# Mutational analysis of a minibinder against a TOBE-like domain-containing protein

The target was a TOBE-like domain-containing protein from Comamonadaceae.

Target sequence: MADFVGKVNRLDAVAEGGHWFRCGDKRLQCVPGAGTEFRPGSAVSLYLRPEDRVVGAAVQDDPLQCAGTVRHIEFLGGNCLAEIDVDGLGGQPLQLQYSLNQMDEFGVREGTRVRFALRADRLRVFAAGAAA

Starting binder sequence: SMEEKAREYLRAFLRAGPNADEAYLRLSDELSREEERRLAGASSPEERARIRREYSERVLLLPEAFREAARRRRAQ

Predicted starting complex, target first:
């Protein structure tokens, strides 16, 4: 049995109606399962796997670009988990997965700035406390 | 049709140029309001589910169109 379960990010957020959720100063779009199920003002948890992000050149074209500073790196063998202090995310850290090649290409090290985007089709939303 | 909507969004982002970020938020908010109006008129759970699926598909057209508009501007 594979006991190593993939890491997941959990972000505290507030529904703003439709597919929009506010996390700190950022509005994030979460499409699957979100719709109009959450009334504006509802407290929610957003979940995202560290690999469900856009990195590299494609980020420049993404409407929901993010930037942040690498705070810590955990090596996982063929890749890493980088803990990012994300600009405007209300102090909530985000873990992103980088392959070794991506680490070299983007210079991913503690203290470096990284740019990325989150995938609206991969974010999942649940009522606050429901996923525990 | 979804193709017609996608082209409409692409044109909107191309026309917005440097204001494309604001256009994105505006169009997204418009879709949310439209969805709410449609759901308010729905008479069954099945109709509500259909409306939600339609608007999920429409919302995902926005980032695709935005990215395409950005790629075209960059290629100029």
């Amino acid at each position: 049995m594979a006991d190593f379960v993939g890491k997941v990010n959990r972000l505290d957020a507030v529904a703003e109606g439709g597919h929009w959720f506010r996390c700190g100063d950022k509005r994030l779009q979460c499409v699957p399962g979100a719709g109009t199920e959450f009334r504006p003002g509802s407290a929610v948890s957003l979940y995202l796997r560290p690999e469900d992000r856009v990195v590299g050149a494609a980020v420049q074209d993404d409407p929901l670009q993010c930037a942040g500073t690498v705070r810590h790196i955990e090596f996982l063998g063929g890749n890493c988990l980088a803990e990012i202090d994300v600009d405007g995310l209300g102090g909530q850290p985000l873990q992103l997965q980088y392959s070794l090649n991506q680490m070299d290409e983007f210079g991913v090290r503690e203290g470096t700035r990284v740019r990325f985007a989150l995938r609206a089709d991969r974010l999942r939303v649940f009522a606050a406390g429901a996923a525990a | 049709s979804m193709e017609e909507k996608a082209r409409e969004y692409l044109r909107a982002f191309l026309r917005a140029g440097p204001n494309a970020d604001e256009a994105y938020l505006r169009l997204s908010d418009e879709l949310s309001r439209e969805e709410e109006r449609r759901l308010a008129g729905a008479s069954s759970p099945e109709e509500r589910a259909r409306i939600r699926r339609e608007y999920s598909e429409r919302v995902l057209l926005l980032p695709e169109a935005f990215r395409e508009a950005a790629r075209r501007r960059r290629a100029q």

All structures and binding effects were predicted from modelled interfaces, and none was measured.

## 1. S28->F/P63->M/F66->V/R74->Y

The sequence containing S28->F/P63->M/F66->V/R74->Y was predicted to bind far more loosely than the starting design, which remained the template. In helix 2, binder S28 had hydrogen-bonded to target W20 and Q29, as a phenylalanine side chain cannot. In helix 3, binder P63, F66 and R74 had together covered target Q60 to P63. The variant could not be placed reliably, and no single mutation could be blamed.

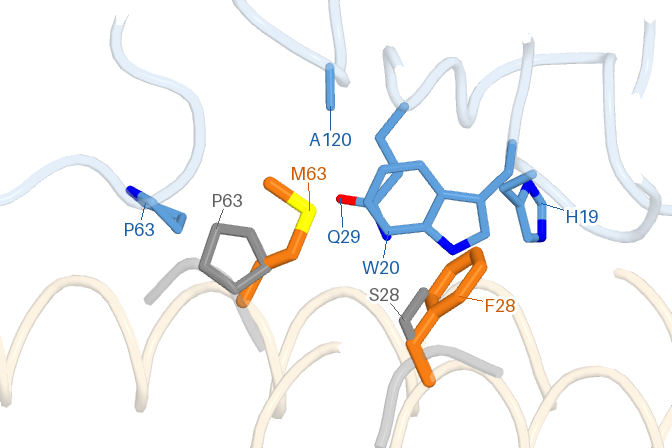
S28->F and P63->M overlaid on the template pose, with old side chains gray, new ones orange and target H19, W20, Q29, P63 and A120 blue. Here and below, any dashes link polar atoms that lie close in one sampled model; only those that persist from model to model count as bonds in the text.

## 2. S32->T/R74->T

Carrying S32->T/R74->T, the binder was expected to bind far less readily. Binder S32, in helix 2, had only grazed target G18 and H19, whereas R74 had formed a salt bridge with target D61. Threonine is short and uncharged, so loss of that bridge may explain why no dependable pose emerged.

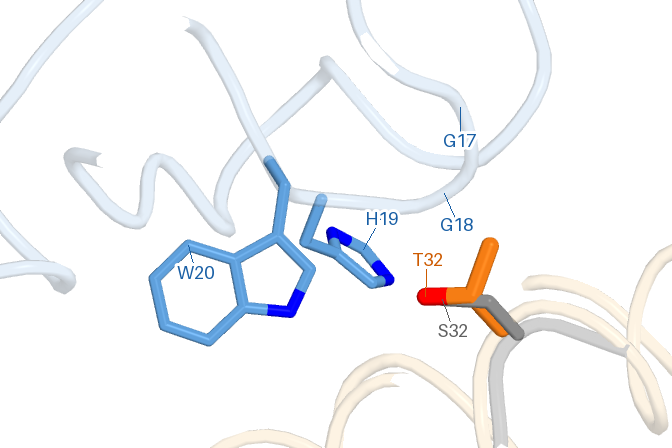
S32->T overlaid on the template pose, beside target G17, G18, H19 and W20.

## 3. P63->V/R74->F

With P63->V/R74->F in the binder, predicted affinity fell sharply. Binder P63 had rested against the target's own P63, and R74 against target Q60 and D61. The new contacts were uncertain, but phenylalanine could supply only bulk where arginine had supplied a complementary charge.

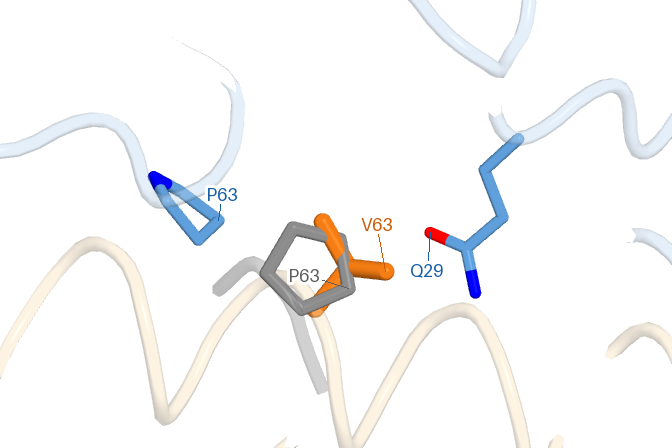
P63->V overlaid on the template pose, near target Q29 and P63.

## 4. L39->M/Y55->E/L60->I/F66->A

Against the template, L39->M/Y55->E/L60->I/F66->A was predicted to be much the weaker binder. Binder L39 and Y55 had been peripheral, while in helix 3 L60 had contacted target V31 and D121, and F66 had lain across target D61 to P63. Removing the aromatic ring and reshaping the leucine plausibly cost packing, although the variant's position was unresolved.

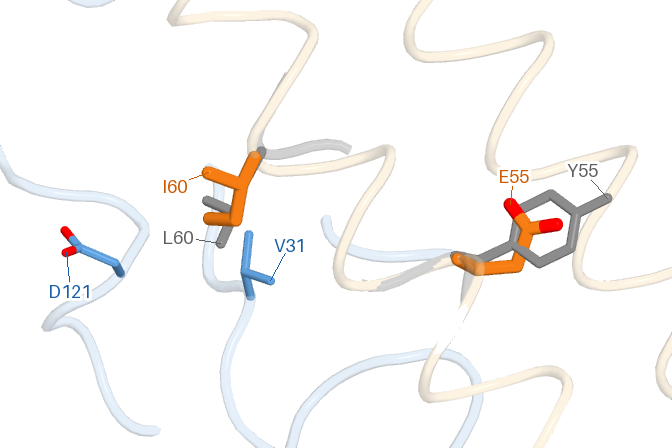
L60->I and Y55->E overlaid on the template pose, with target V31 and D121.

## 5. L25->D/P63->H

Under L25->D/P63->H, the modelled interaction was favoured, and this variant became the template. Binder H63 kept the contact with target P63 and added a hydrogen bond to target D62, whereas binder D25 largely gave up leucine's packing against target W20. Elsewhere, binder D29 gained a hydrogen bond to target W20, and binder V59 reached target V31. Histidine, which can donate hydrogen bonds and suits a helix better than proline, seemed the likelier contributor, but it was not tested alone.

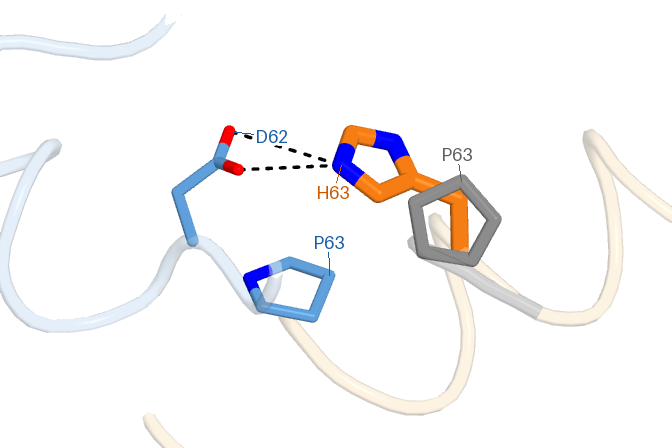
P63->H beside target D62 and P63.

## 6. E35->D/R53->L

The sequence containing E35->D/R53->L was computed to bind much more loosely than the new template. Binder E35, in helix 2, had hydrogen-bonded to target H19, while R53 had merely brushed target A34. No trustworthy complex resulted, perhaps because the shorter aspartate could not reach the histidine.

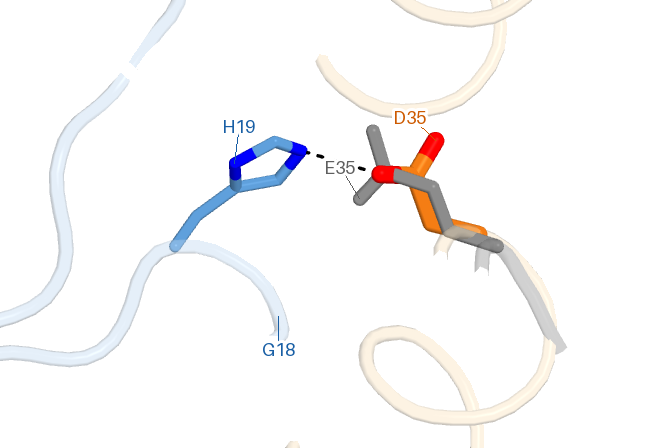
E35->D beside target G18 and H19.

## 7. S28->F/F66->M

With S28->F/F66->M, the binder was predicted to engage far less readily. The hydroxyl linking binder S28 to target W20 and Q29 was again removed, and flexible methionine replaced the flat ring over target D61 to P63. Either change could have left the binding mode undefined.

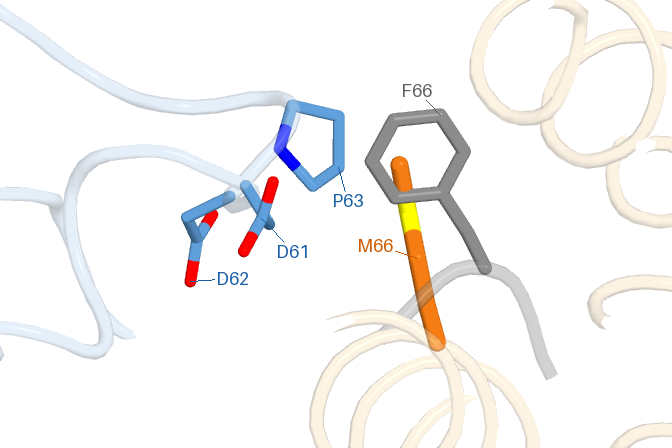
F66->M beside target D61, D62 and P63.

## 8. E35->K/R52->G

When E35->K/R52->G was introduced, computed affinity dropped steeply. Binder R52, in helix 3, had formed a salt bridge with target E37 and a hydrogen bond to the backbone of target G35. Glycine removed that side chain and tends to destabilise helices, while lysine reversed the charge facing target H19. The variant had no reliable placement.

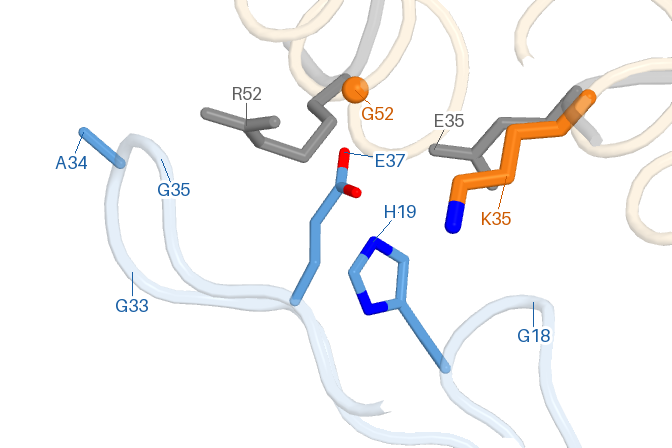
R52->G and E35->K with target G18, H19, G33, A34, G35 and E37.

## 9. R53->L/Y55->R/R67->W/R71->E

Relative to the template, R53->L/Y55->R/R67->W/R71->E was expected to be a far weaker binder. Of these helix 3 residues, only R67 had made firm contact, with target D61, which binder R71 also skimmed. Exchanging both arginines for tryptophan and glutamate probably suited this acidic patch poorly, though the modelled arrangement was too uncertain to confirm it.

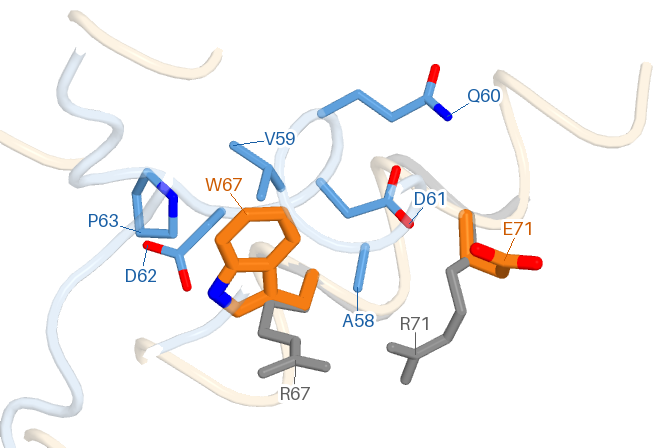
R67->W and R71->E overlaid on the template pose, along target A58 to P63.

## 10. S32->N/E35->M/S56->E/F66->I

Under S32->N/E35->M/S56->E/F66->I, the predicted interaction was strongly disfavoured. Methionine could not reproduce the hydrogen bond to target H19, and isoleucine lacked the ring that had covered target D61 to P63. Both binder serines had lain near target H19, so larger replacements may also have crowded it. No convincing pose distinguished these explanations.

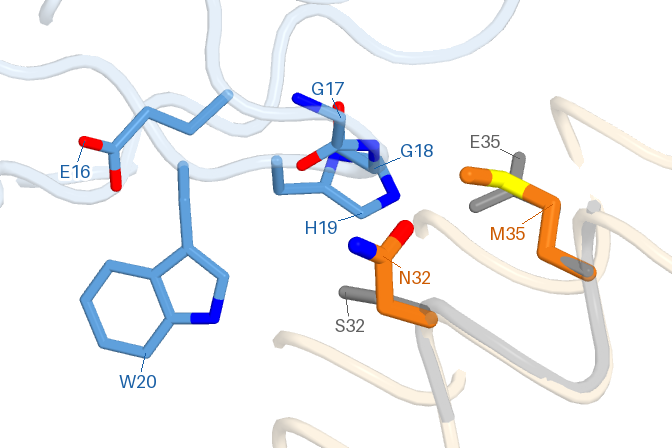
S32->N and E35->M overlaid on the template pose, along target E16 to W20.

## 11. Y9->F/Y24->F/A49->E/S56->A

The sequence containing Y9->F/Y24->F/A49->E/S56->A was predicted to bind more tightly and became the template. In helix 3, binder E49 and A56 turned glancing contacts into packing against target A34 and V31, respectively, and alanine's methyl group is a natural partner for valine. Binder L60, H63 and R71 gained contacts with target D121, L64 and D61, in that order. In helix 2, F24 kept target P63 but lost tyrosine's contacts with target W20 and Q29, including a hydrogen bond. Position 9 made no lasting contact. Closer seating of helix 3 may have outweighed the losses.

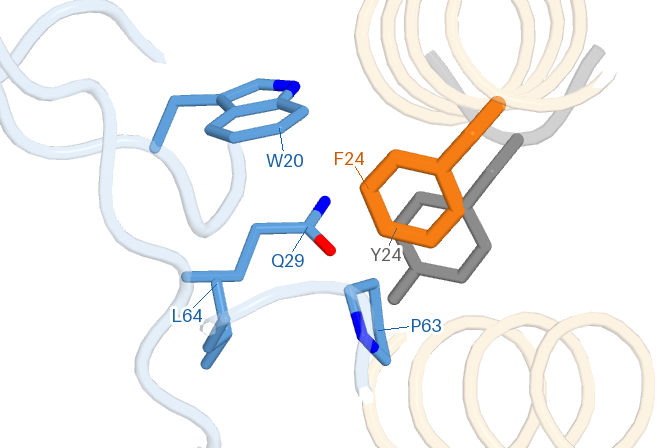
Y24->F among target W20, Q29, P63 and L64.

## 12. K5->F/S44->G

Carrying K5->F/S44->G, the binder was expected to bind about as before, and the template was kept. Neither binder position 5, in helix 1, nor position 44, in a loop, touched the target consistently before or after mutation, which fitted the neutral result.

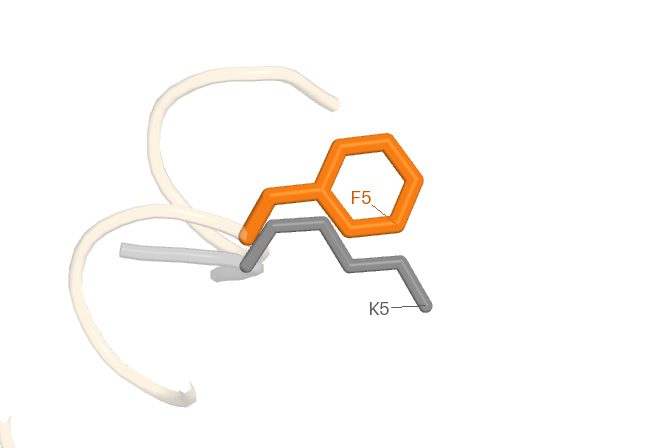
K5->F, with no target residue near enough to be drawn.

## 13. E35->Y/E49->A/R52->S/E54->Q

With E35->Y/E49->A/R52->S/E54->Q in place, predicted affinity fell greatly. Binder Y35 lay against target G18 and hydrogen-bonded to target E37, while binder E36 and Y55 gained bonds to the G18 backbone. However, binder S52 scarcely reached target E37, and A49 lost target A34. Position 54 stayed out of contact. Binder V59 also lost its packing with target H19, as did F66 and R71 with target D61. The new hydrogen bonds apparently did not compensate for losses along helix 3.

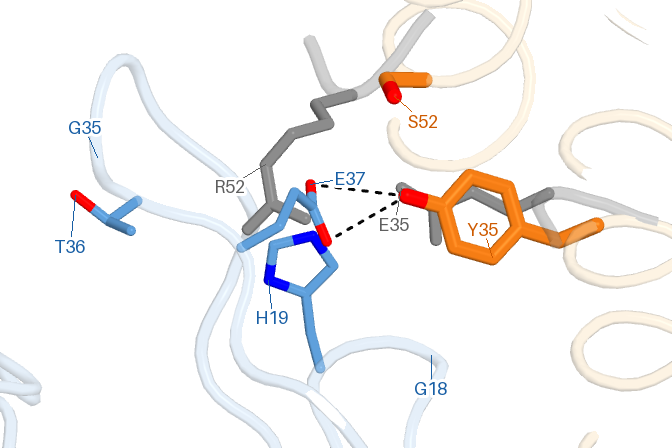
R52->S and E35->Y with target G18, H19, G35, T36 and E37.

## 14. D25->L/L61->V

Compared with the template, D25->L/L61->V was predicted to be the stronger binder, and it was carried forward. The restored binder L25 again met target W20, while position 61 remained off the interface. Binder S28 exchanged packing against W20 for hydrogen bonds to target W20 and Q29. Binder F24 gained contact with target L64 as H63 lost it, and binder D29 lost a salt bridge with target R27. Leucine probably suited the tryptophan ring better than aspartate, although an indirect effect of V61 could not be excluded.

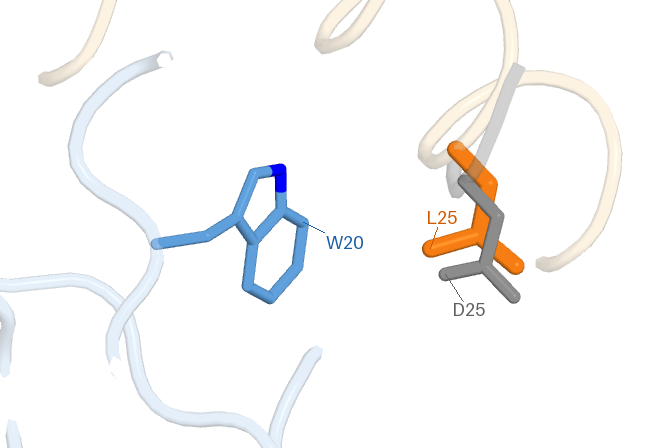
D25->L beside target W20.

## 15. E35->K/F66->W/A70->S/R71->M

The sequence containing E35->K/F66->W/A70->S/R71->M was computed to bind far more loosely. Binder E35 had hydrogen-bonded to target H19, and binder F66, A70 and R71 had clustered around target D61. Charge reversal at the first site, or added bulk and lost charge at the second, may explain why the variant found no clear orientation.

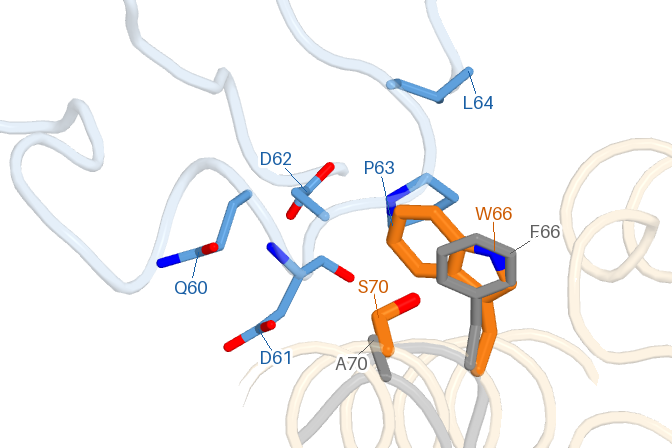
F66->W and A70->S overlaid on the template pose, along target Q60 to L64.

## 16. R52->K/R67->L

With R52->K/R67->L, the binder was predicted to bind much less readily. Binder R52 and R67 had formed salt bridges with target E37 and D62, respectively. Leucine removed a positive charge close to target R119, but also the means of pairing with D62, while lysine kept the charge with less reach. The new contacts could not be established, so either mutation might have been responsible.

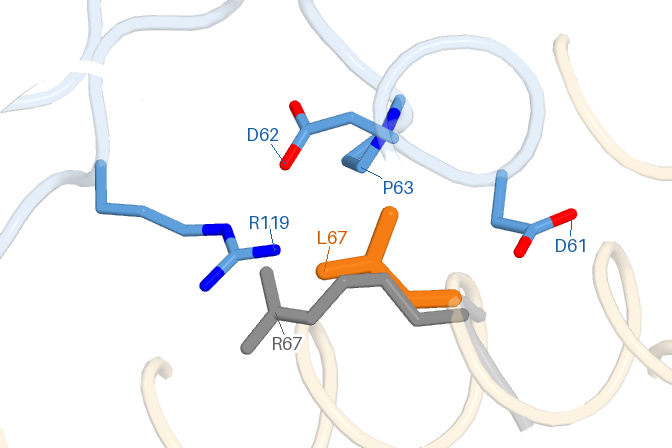
R67->L overlaid on the template pose, near target D61, D62, P63 and R119.

## 17. L25->Y/A70->V

When L25->Y/A70->V was introduced, modelled affinity fell. Binder Y25 extended beyond target W20 to R27 and L64, and V70 still touched target D61. Binder D29 gained polar contacts with target W20 and R27, but binder S28 traded its hydrogen bond to W20 for packing, and F66 lost target D61. The larger side chains may have added contacts at the expense of their neighbours' fit.

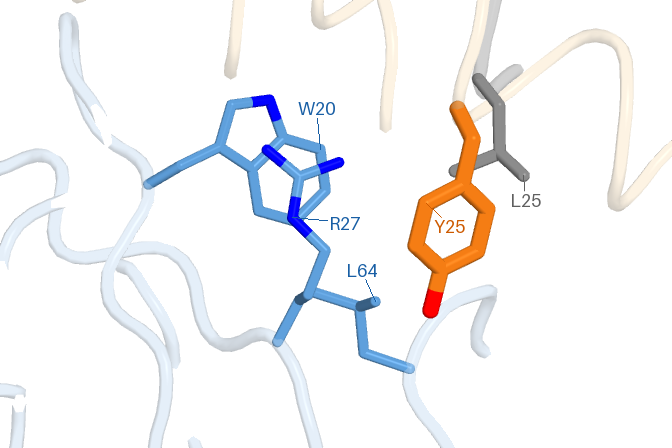
L25->Y among target W20, R27 and L64.

## 18. F24->L/R74->K

Under F24->L/R74->K, the computed interaction was heavily disfavoured. Binder F24 had spanned target W20, P63 and L64, while R74 had contacted target Q60 and paired with D61. Although hydrophobicity and charge were conserved, the complex was poorly defined, suggesting that side-chain shape mattered at one or both positions.

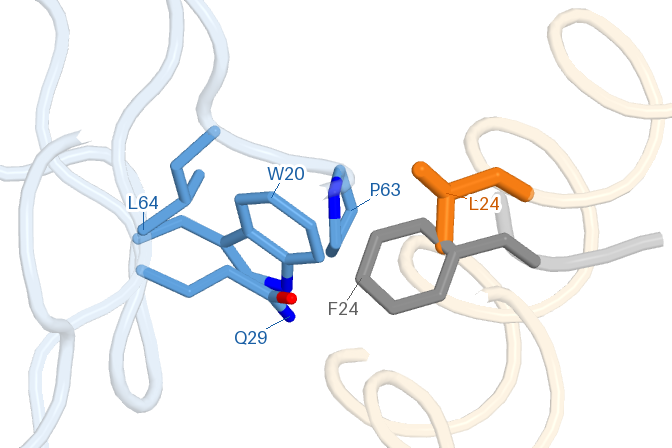
F24->L among target W20, Q29, P63 and L64.

## The best design and the target's preferences

Variant 14 was the best design overall and was predicted to bind far better than the start. It carried Y9->F/Y24->F/A49->E/S56->A/L61->V/P63->H, with position 25 returned to leucine.

Final binder sequence: SMEEKAREFLRAFLRAGPNADEAFLRLSDELSREEERRLAGASSPEERERIRREYAERVLVLHEAFREAARRRRAQ

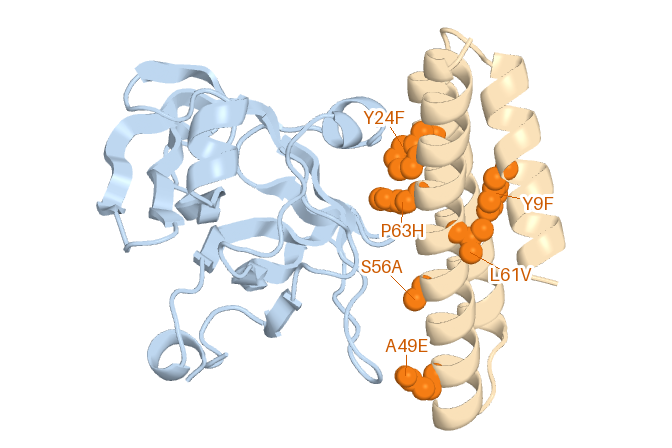
The final complex, with the target pale blue, the binder pale orange and side chains differing from the start as orange spheres.

Because every variant combined mutations, the preferences of individual positions remained inferences. In binder helix 2, the predictions favoured an aromatic ring at 24 and leucine at 25 against target W20, a small hydroxyl at 28 for target W20 and Q29, and glutamate at 35 for target H19.

In helix 3, they favoured glutamate at 49 beside target A34 and G35, and nonpolar A56 and L60 against target V31. Histidine at 63 offered both packing against target P63 and a hydrogen bond, made to target Q29 in the final model, while phenylalanine at 66 covered target D61 to P63. Arginines at 52, 67 and 74 complemented the acidic target residues E37, D62 and D61, respectively.

The predictions argued against replacing those arginines, even with lysine at 52 or 74, against altering binder E35 or F66, and against adding bulk at 25, 28 or 70. The favoured designs kept these anchors and refined the packing and hydrogen bonding around them.